Designing a minibinder against leucine-responsive regulatory protein

An arginine stands out at this site on leucine-responsive regulatory protein, a bacterial transcription regulator. It is the only charged residue in a short strand that runs beside a helix, and a 64-residue minibinder lies across both. The structures and binding effects described here are all computed, and none has been measured.

Target sequence: MEKFDRYDRILLETLQSKGRVSNVELSERVNLSPPQCYRRVQRLEQEGVIRGYAALVDAAALGLGVTAFVNLNIAREQFKQVRELEQAIRQFPEILECYTISGDFDYLLKVVATDLKSLSSFLTDRLMQVPGVAGVRSMVCLEEIKPASPLPLPD

Starting binder: SELRVRARYDPERDSIEIELRRGGKTREIILKGRIPRELKRQAFDLIDELMEEARENARRRARQ

In silico complex, binder last:
Amino acid sequence: MEKFDRYDRILLETLQSKGRVSNVELSERVNLSPPQCYRRVQRLEQEGVIRGYAALVDAAALGLGVTAFVNLNIAREQFKQVRELEQAIRQFPEILECYTISGDFDYLLKVVATDLKSLSSFLTDRLMQVPGVAGVRSMVCLEEIKPASPLPLPD
Amino acid sequence: SELRVRARYDPERDSIEIELRRGGKTREIILKGRIPRELKRQAFDLIDELMEEARENARRRARQ
């Protein structure tokens, strides 16, 4: 069942690309009164469709010069330690994203570091020291061709 | 524990692979493709540092 009308779709498109847009501009784009526009945005937030708002920050400006995608395997007999592993992953600020995946590895991580030396140190001295971690293979990003993009609104 | 480092550079494919083994665990760092000059410099510096660490590890273990 389609849960979003055309007004909801315009709001979601706009807010994903212009997080600091004024209420006036939103209402003009969607062609609704400001109170109607506000109520729709509030509903989308309360329903969890809009998960929040955040600034997009340039990693290079922060001195984070290396991004890598990291494949991680756990030891097969260590399923009790999976909860502890996943909790440890949540605590590392260097790990931006973590997914369980299909294929030859158990997890895929997105990791940032200042340089290759700090990436190496993080993988060896911290991540691999977590109980249950058996192996780590990192693939360093060389050039960002397309940054993270707004979610498309399916028909 | 024994620290072993293995590095491979393939100039034809512009590929650098760095493997570190310690305590039965393996960690790899892979740069493959058109590697930017600064990252290539960092990779070779890292290889030099890891190789020296492995040699020092071997010397300490040999004194036991």

That arginine is the target's R137. The binder's third strand pairs with the target's strand through backbone hydrogen bonds to V136, S138 and V140, and binder E28 forms a salt bridge with R137. The binder's helix rests against target L116, K117 and S120. Positions up to 64 below belong to the binder, and higher numbers to the target. Each variant is built from and compared with the reference, meaning the best design so far.

The first variant changes Q to R at position 42 and L to M at position 46, and is predicted to bind much more weakly. Both positions are on the binder's helix. In the reference, Q42 lies against target D115 and L116 and hydrogen bonds to the L116 backbone, while L46 contacts L116 and S120. The variant has no reliable pose, so its contacts are unknown. Arginine may not reproduce the amide's hydrogen bond, and methionine may fit less snugly than leucine, but the two effects cannot be separated.

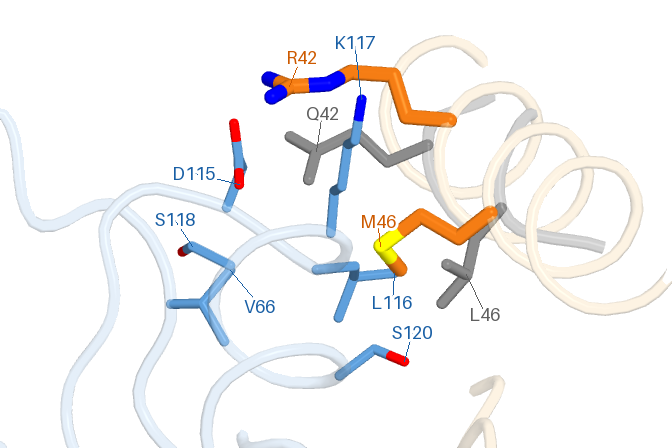
Q to R at position 42 and L to M at position 46, laid onto the reference pose near target D115, L116 and S120, with old side chains gray, new ones orange and target residues blue. Throughout, dashed lines are the polar contacts of just the one model drawn; the text follows the consensus of the predictions, so the two can differ.

With L to V at position 31 and K to F at position 32, predicted binding is also much weaker. These sit at the end of the third strand, where L31 nestles against target V140 and L142 and K32 only grazes L142. No dependable pose emerges. Valine is a carbon shorter and may fall short of that hydrophobic patch, though the phenylalanine could share the blame.

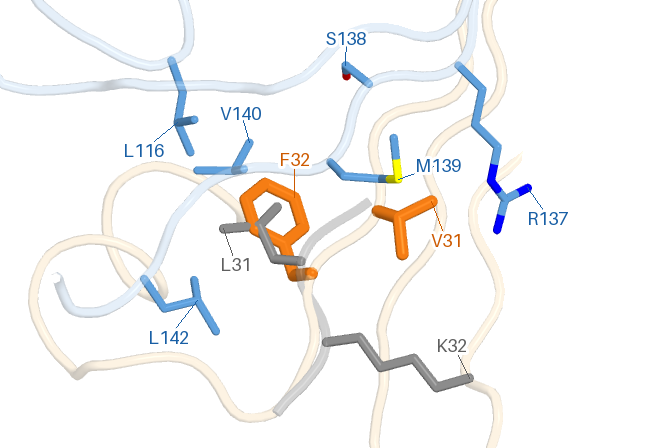
L to V at position 31 and K to F at position 32, with target L116, V140 and L142.

Changing E to R at position 49 and L to M at position 50 gives a variant predicted to bind more weakly. On the binder's helix, E49 forms a salt bridge with target K117, and L50 just brushes S120. The variant's placement is uncertain, but putting a positive charge opposite a lysine is a plausible cause of the loss.

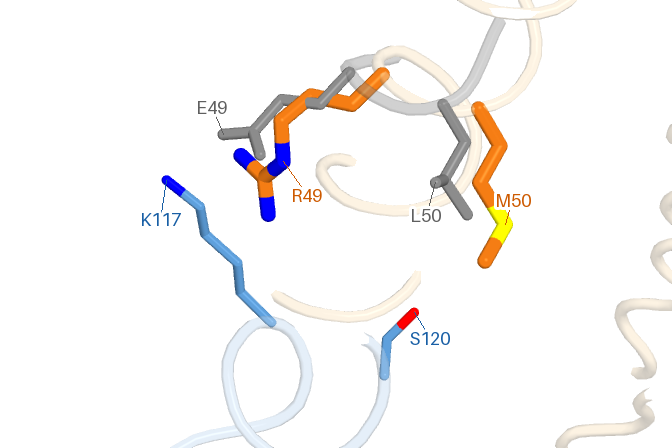
E to R at position 49 and L to M at position 50, with target K117 and S120.

The variant with R to D at position 22 and L to S at position 50 is likewise expected to bind more weakly. R22, on the second strand, has only glancing contact with target T124 and D125, and L50 is similarly marginal. With no trustworthy new pose, the contacts explain little. Aspartate might repel D125, or serine might destabilize the binder's helix.

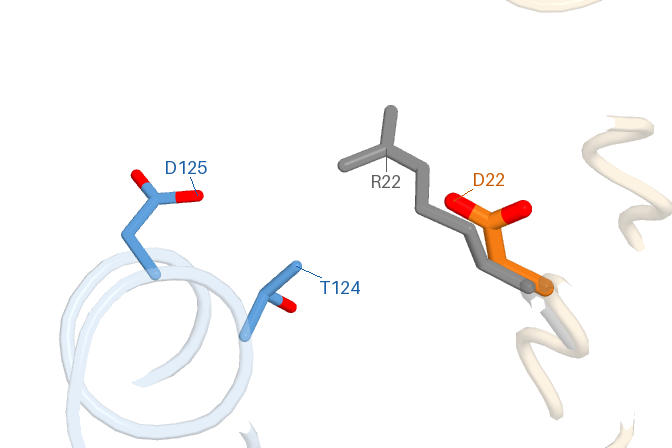
R to D at position 22, with target T124 and D125.

Next come K to L at position 25 and E to S at position 38, and the prediction is weaker binding. K25, on the third strand, rests on target M128 and hydrogen bonds to the backbone of M128 and V133. E38, on the helix, makes no lasting target contact. The variant cannot be placed reliably. Leucine has no amino group to offer backbone carbonyls, which makes position 25 the likelier cause.

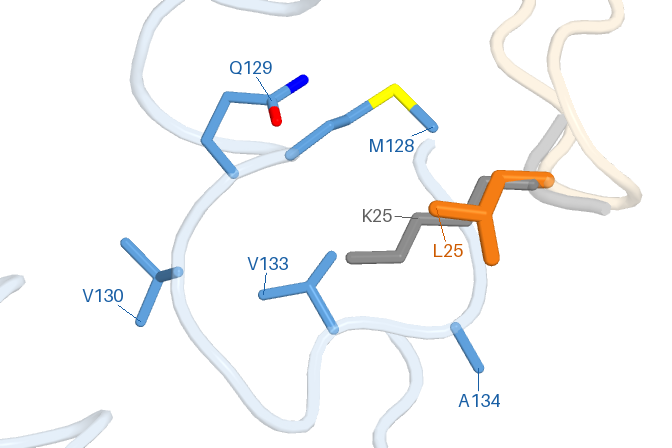
K to L at position 25, with target M128, V133 and their neighbors.

Pairing L to F at position 31 with A to E at position 43 is predicted to weaken binding sharply. Before the edits, L31 fits against target V140 and L142, and A43 on the helix lies just within reach of L116. Afterward there is no credible pose. A rigid ring may crowd the patch, and glutamate brings a charge near a hydrophobic side chain, so either could be responsible.

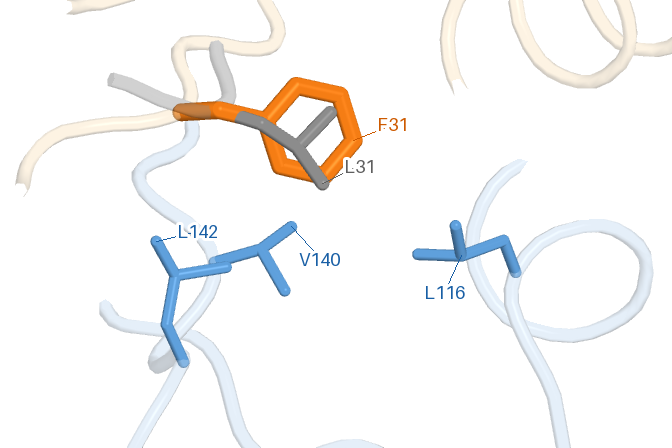
L to F at position 31, with target L116, V140 and L142.

A single edit, L to A at position 46, leaves the binder predicted to bind much more weakly. The modelled complex becomes unreliable, and this time only one position can be responsible. Alanine suits a helix well, so the likely problem is that its methyl group cannot cover target L116 and S120 as leucine does.

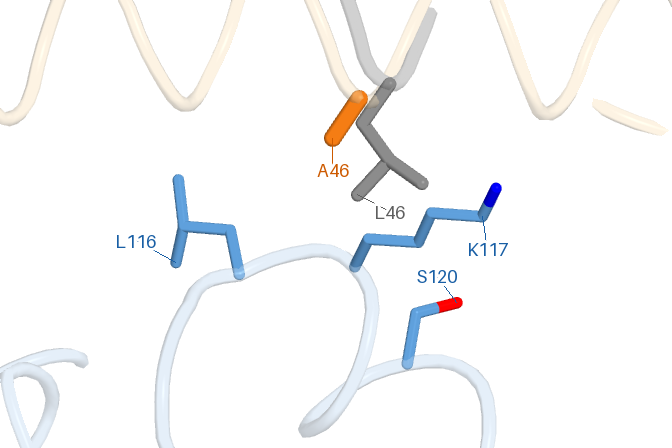
L to A at position 46, with target L116, K117 and S120.

With K to E at position 32 and R to K at position 34, the variant is predicted to bind more tightly. These residues sit at the end of the third strand and in the following loop, and both only skim target L142 before and after. The contacts therefore do not explain the gain. Lowering the positive charge on this stretch might help the binder hold its shape, but that is a guess. Both edits are carried forward in the new reference.

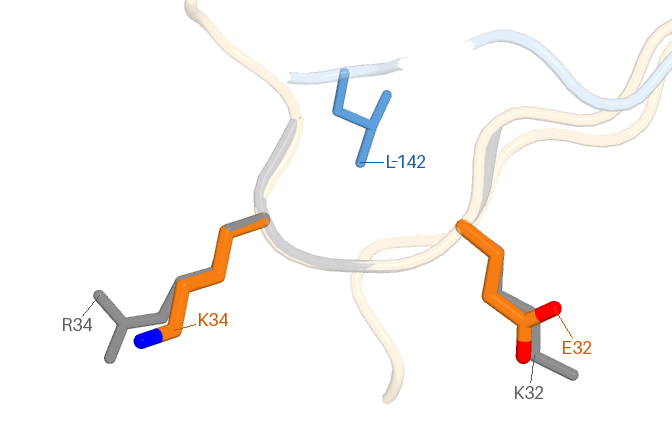
K to E at position 32 and R to K at position 34, with target L142.

On this reference, L to F at position 31 alone is expected to bind much more weakly. Leucine's packing against target V140 and L142 gives way to an uncertain pose, so phenylalanine is harmful without any edit at position 43. Being hydrophobic is apparently not enough here, and the side chain also needs the right shape.

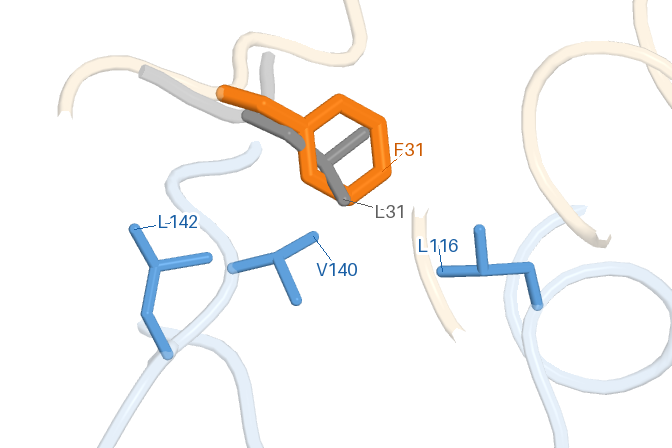
L to F at position 31 as a single edit, with target L116, V140 and L142.

The next variant takes L to A at position 31 and L to K at position 39, and its predicted binding is far weaker. L39, on the helix, spans target L116 and L142, adjoining the surface that L31 covers. No convincing pose remains. Shrinking one leucine and putting a charge in place of the other probably breaks up this hydrophobic cluster.

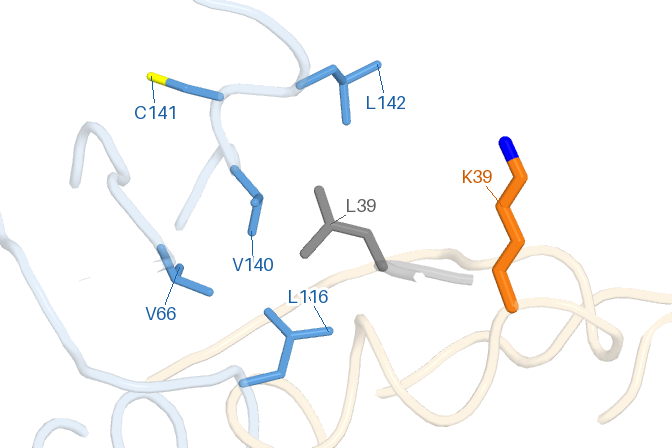
L to K at position 39, laid onto the reference pose near target L116, V140 and L142.

Changing E to V at position 32 and K to M at position 34 is predicted to make binding much weaker. The old residues hardly meet target L142, and the new ones have no dependable placement, so the contacts offer no explanation. One possibility is that the stretch leading into the loop needs polar side chains to keep its conformation.

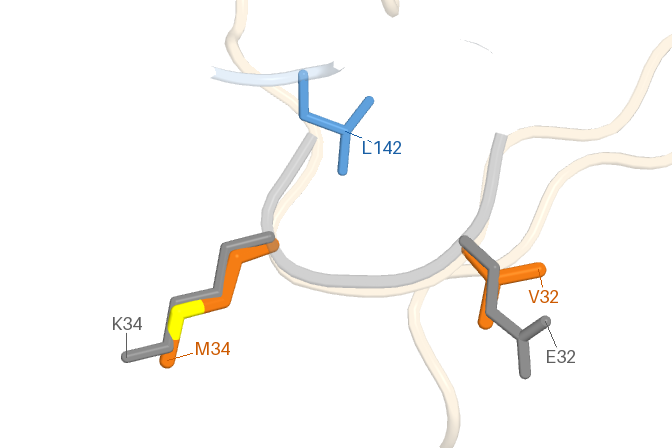
E to V at position 32 and K to M at position 34, with target L142.

For R to T at position 22 together with A to V at position 43, the prediction is again much weaker binding. R22 has no persistent target contact in this reference, A43 only grazes target L116, and the variant's pose is unresolved. Valine is bulkier than alanine and less comfortable in a helix, which could disturb the neighboring Q42, but neither edit is tested alone.

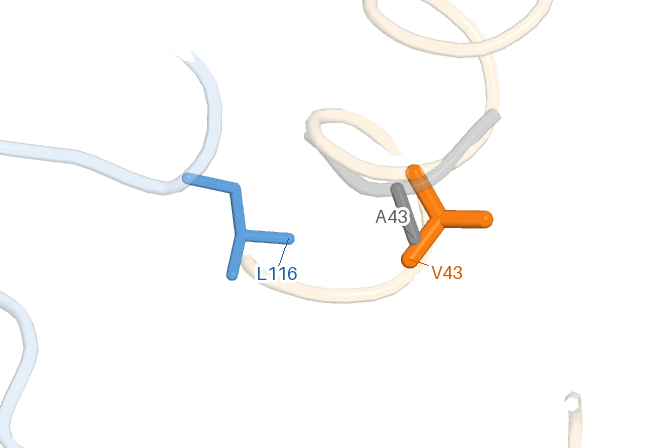
A to V at position 43, with target L116.

The edit Q to Y at position 42, by itself, yields a binder predicted to bind much more weakly. Glutamine lies along target D115 and L116 and reaches the L116 backbone, while the tyrosine variant finds no reliable pose. Tyrosine can hydrogen bond too, but its hydroxyl sits at the far end of a rigid ring, probably in the wrong place for that backbone.

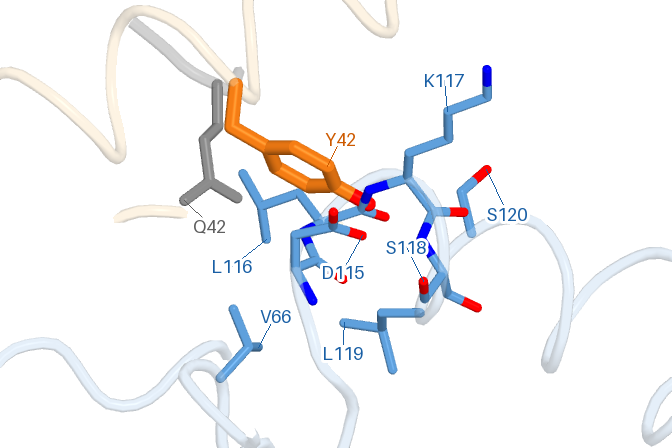
Q to Y at position 42, laid onto the reference pose near target D115, L116 and K117.

With L to Y at position 46, predicted binding falls steeply. Leucine's fit against target L116 and S120 is replaced by a complex that cannot be modelled with confidence. Since alanine also fares badly here, the space between the two helices seems to call for a side chain of about leucine's size and shape.

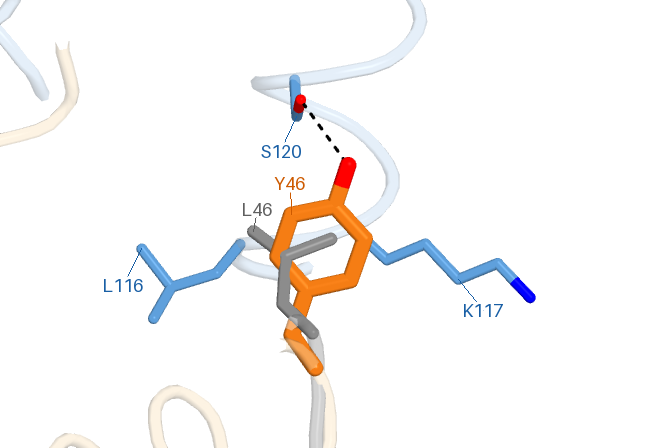
L to Y at position 46, with target L116, K117 and S120.

A variant carrying L to G at position 39 and E to Q at position 49 is predicted to bind far more weakly. Glycine removes the side chain that touches target L116 and L142, and it tends to loosen helices. Glutamine lacks the charge for the salt bridge with K117. The pose is uncertain, and both losses could contribute.

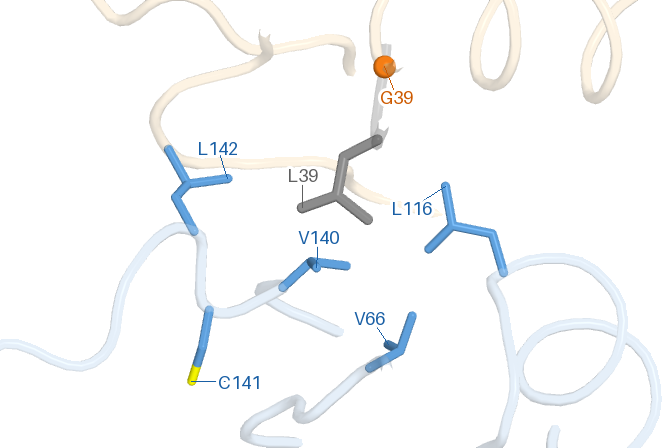
L to G at position 39, laid onto the reference pose near target L116, V140 and L142.

Changing L to R at position 20 gives a variant predicted to bind more tightly. This second-strand position leans on target T124 with either residue, so no new contact accounts for the gain. Arginine may suit the edge of the interface because its long aliphatic portion can rest on threonine while its charge stays in water. R20 joins the reference.

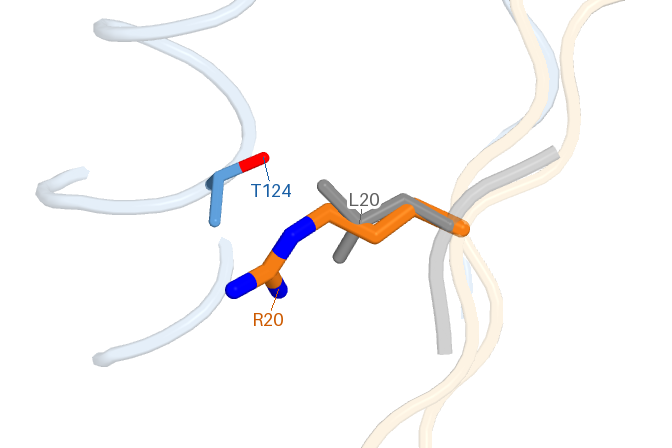
L to R at position 20, with target T124.

With R to Q at position 22 and R to M at position 27, the binder is expected to bind more tightly. Position 22 stays without stable target contact. On the third strand, R27 hydrogen bonds to target S120 and T124 while lying against L123, M128 and V136. M27 gives up those hydrogen bonds, keeps the hydrophobic contacts and also packs against T124. Nearby, binder T26 gains a backbone hydrogen bond with target A134, while binder I29 loses touch with L123. An uncharged, flexible side chain plausibly suits this greasy pocket and lets the strands pair further, though the edit at position 22 may contribute. Both edits are kept.

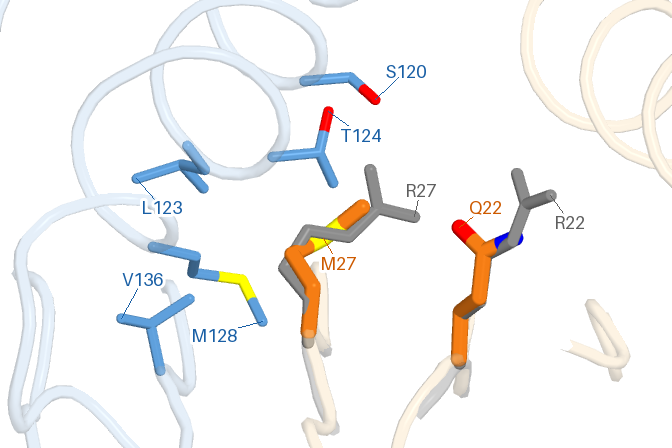
R to M at position 27 and R to Q at position 22, with target S120, L123, T124, M128 and V136.

The combination of R to H at position 20 and K to D at position 25 is predicted to bind more weakly. H20 still rests on target T124. D25 touches M128 but lacks the hydrogen bond that K25 makes to its backbone. Like leucine earlier, aspartate cannot donate to a carbonyl, which suggests that a donor matters here, although both variants carry a second edit.

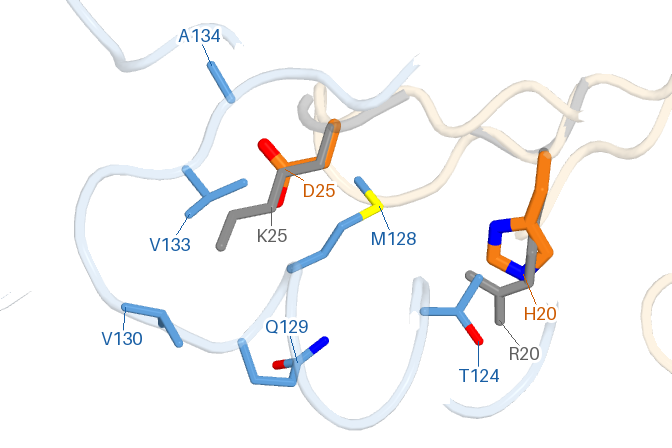
K to D at position 25 and R to H at position 20, with target T124, M128 and V133.

With K to F at position 34 and Q to S at position 42, predicted binding is much weaker. F34 skims target L142 just as lysine does. S42 scarcely reaches L116, losing both the D115 contact and the backbone hydrogen bond. Binder L31 also comes away from L116, and L39 from L142. Serine is probably too short to anchor the helix, though an effect of F34 on the loop cannot be excluded.

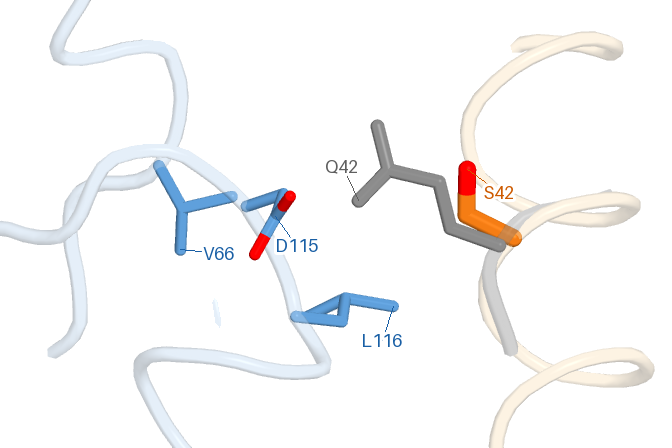
Q to S at position 42, with target V66, D115 and L116.

The best design overall is the reference carrying R20, Q22, M27, E32 and K34. It is predicted to bind much more tightly than the starting binder, and its interface is modelled with confidence.

Final binder: SELRVRARYDPERDSIEIERRQGGKTMEIILEGKIPRELKRQAFDLIDELMEEARENARRRARQ

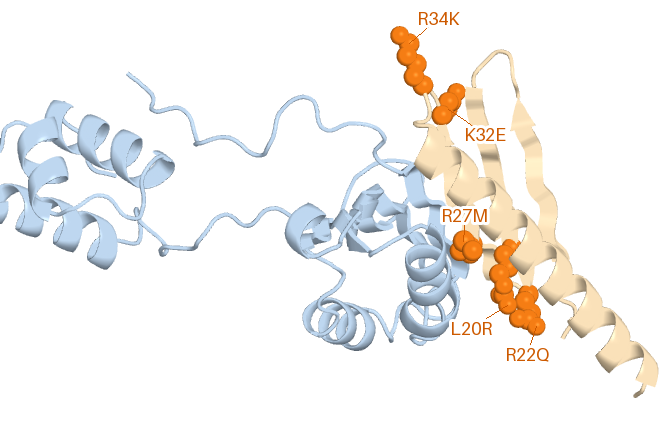
The final complex, with the target pale blue, the binder pale orange and the side chains that differ from the start as orange spheres.

The predictions favor a binder that pairs its strand with the target's from A134 to V140, using the backbone of T26, E28 and I30, with E28 facing R137. Those binder residues are never edited, so their case rests on the modelled structure. The hydrophobic surface of target L116, V140 and L142 favors leucine at binder positions 31, 39 and 46, with the clearest evidence at 31 and 46. Methionine at position 27 appears to suit the pocket of L123, M128 and V136.

Around that core, the predictions favor glutamine at 42 for the L116 backbone, lysine at 25 for the M128 backbone, glutamate at 49 opposite K117 and arginine at 20 against T124. They argue against aromatic rings at 31, 42 and 46, and against shrinking the core leucines. Less firmly, since the evidence comes from paired edits, they also disfavor larger residues at 43 and hydrophobic ones at 32 and 34.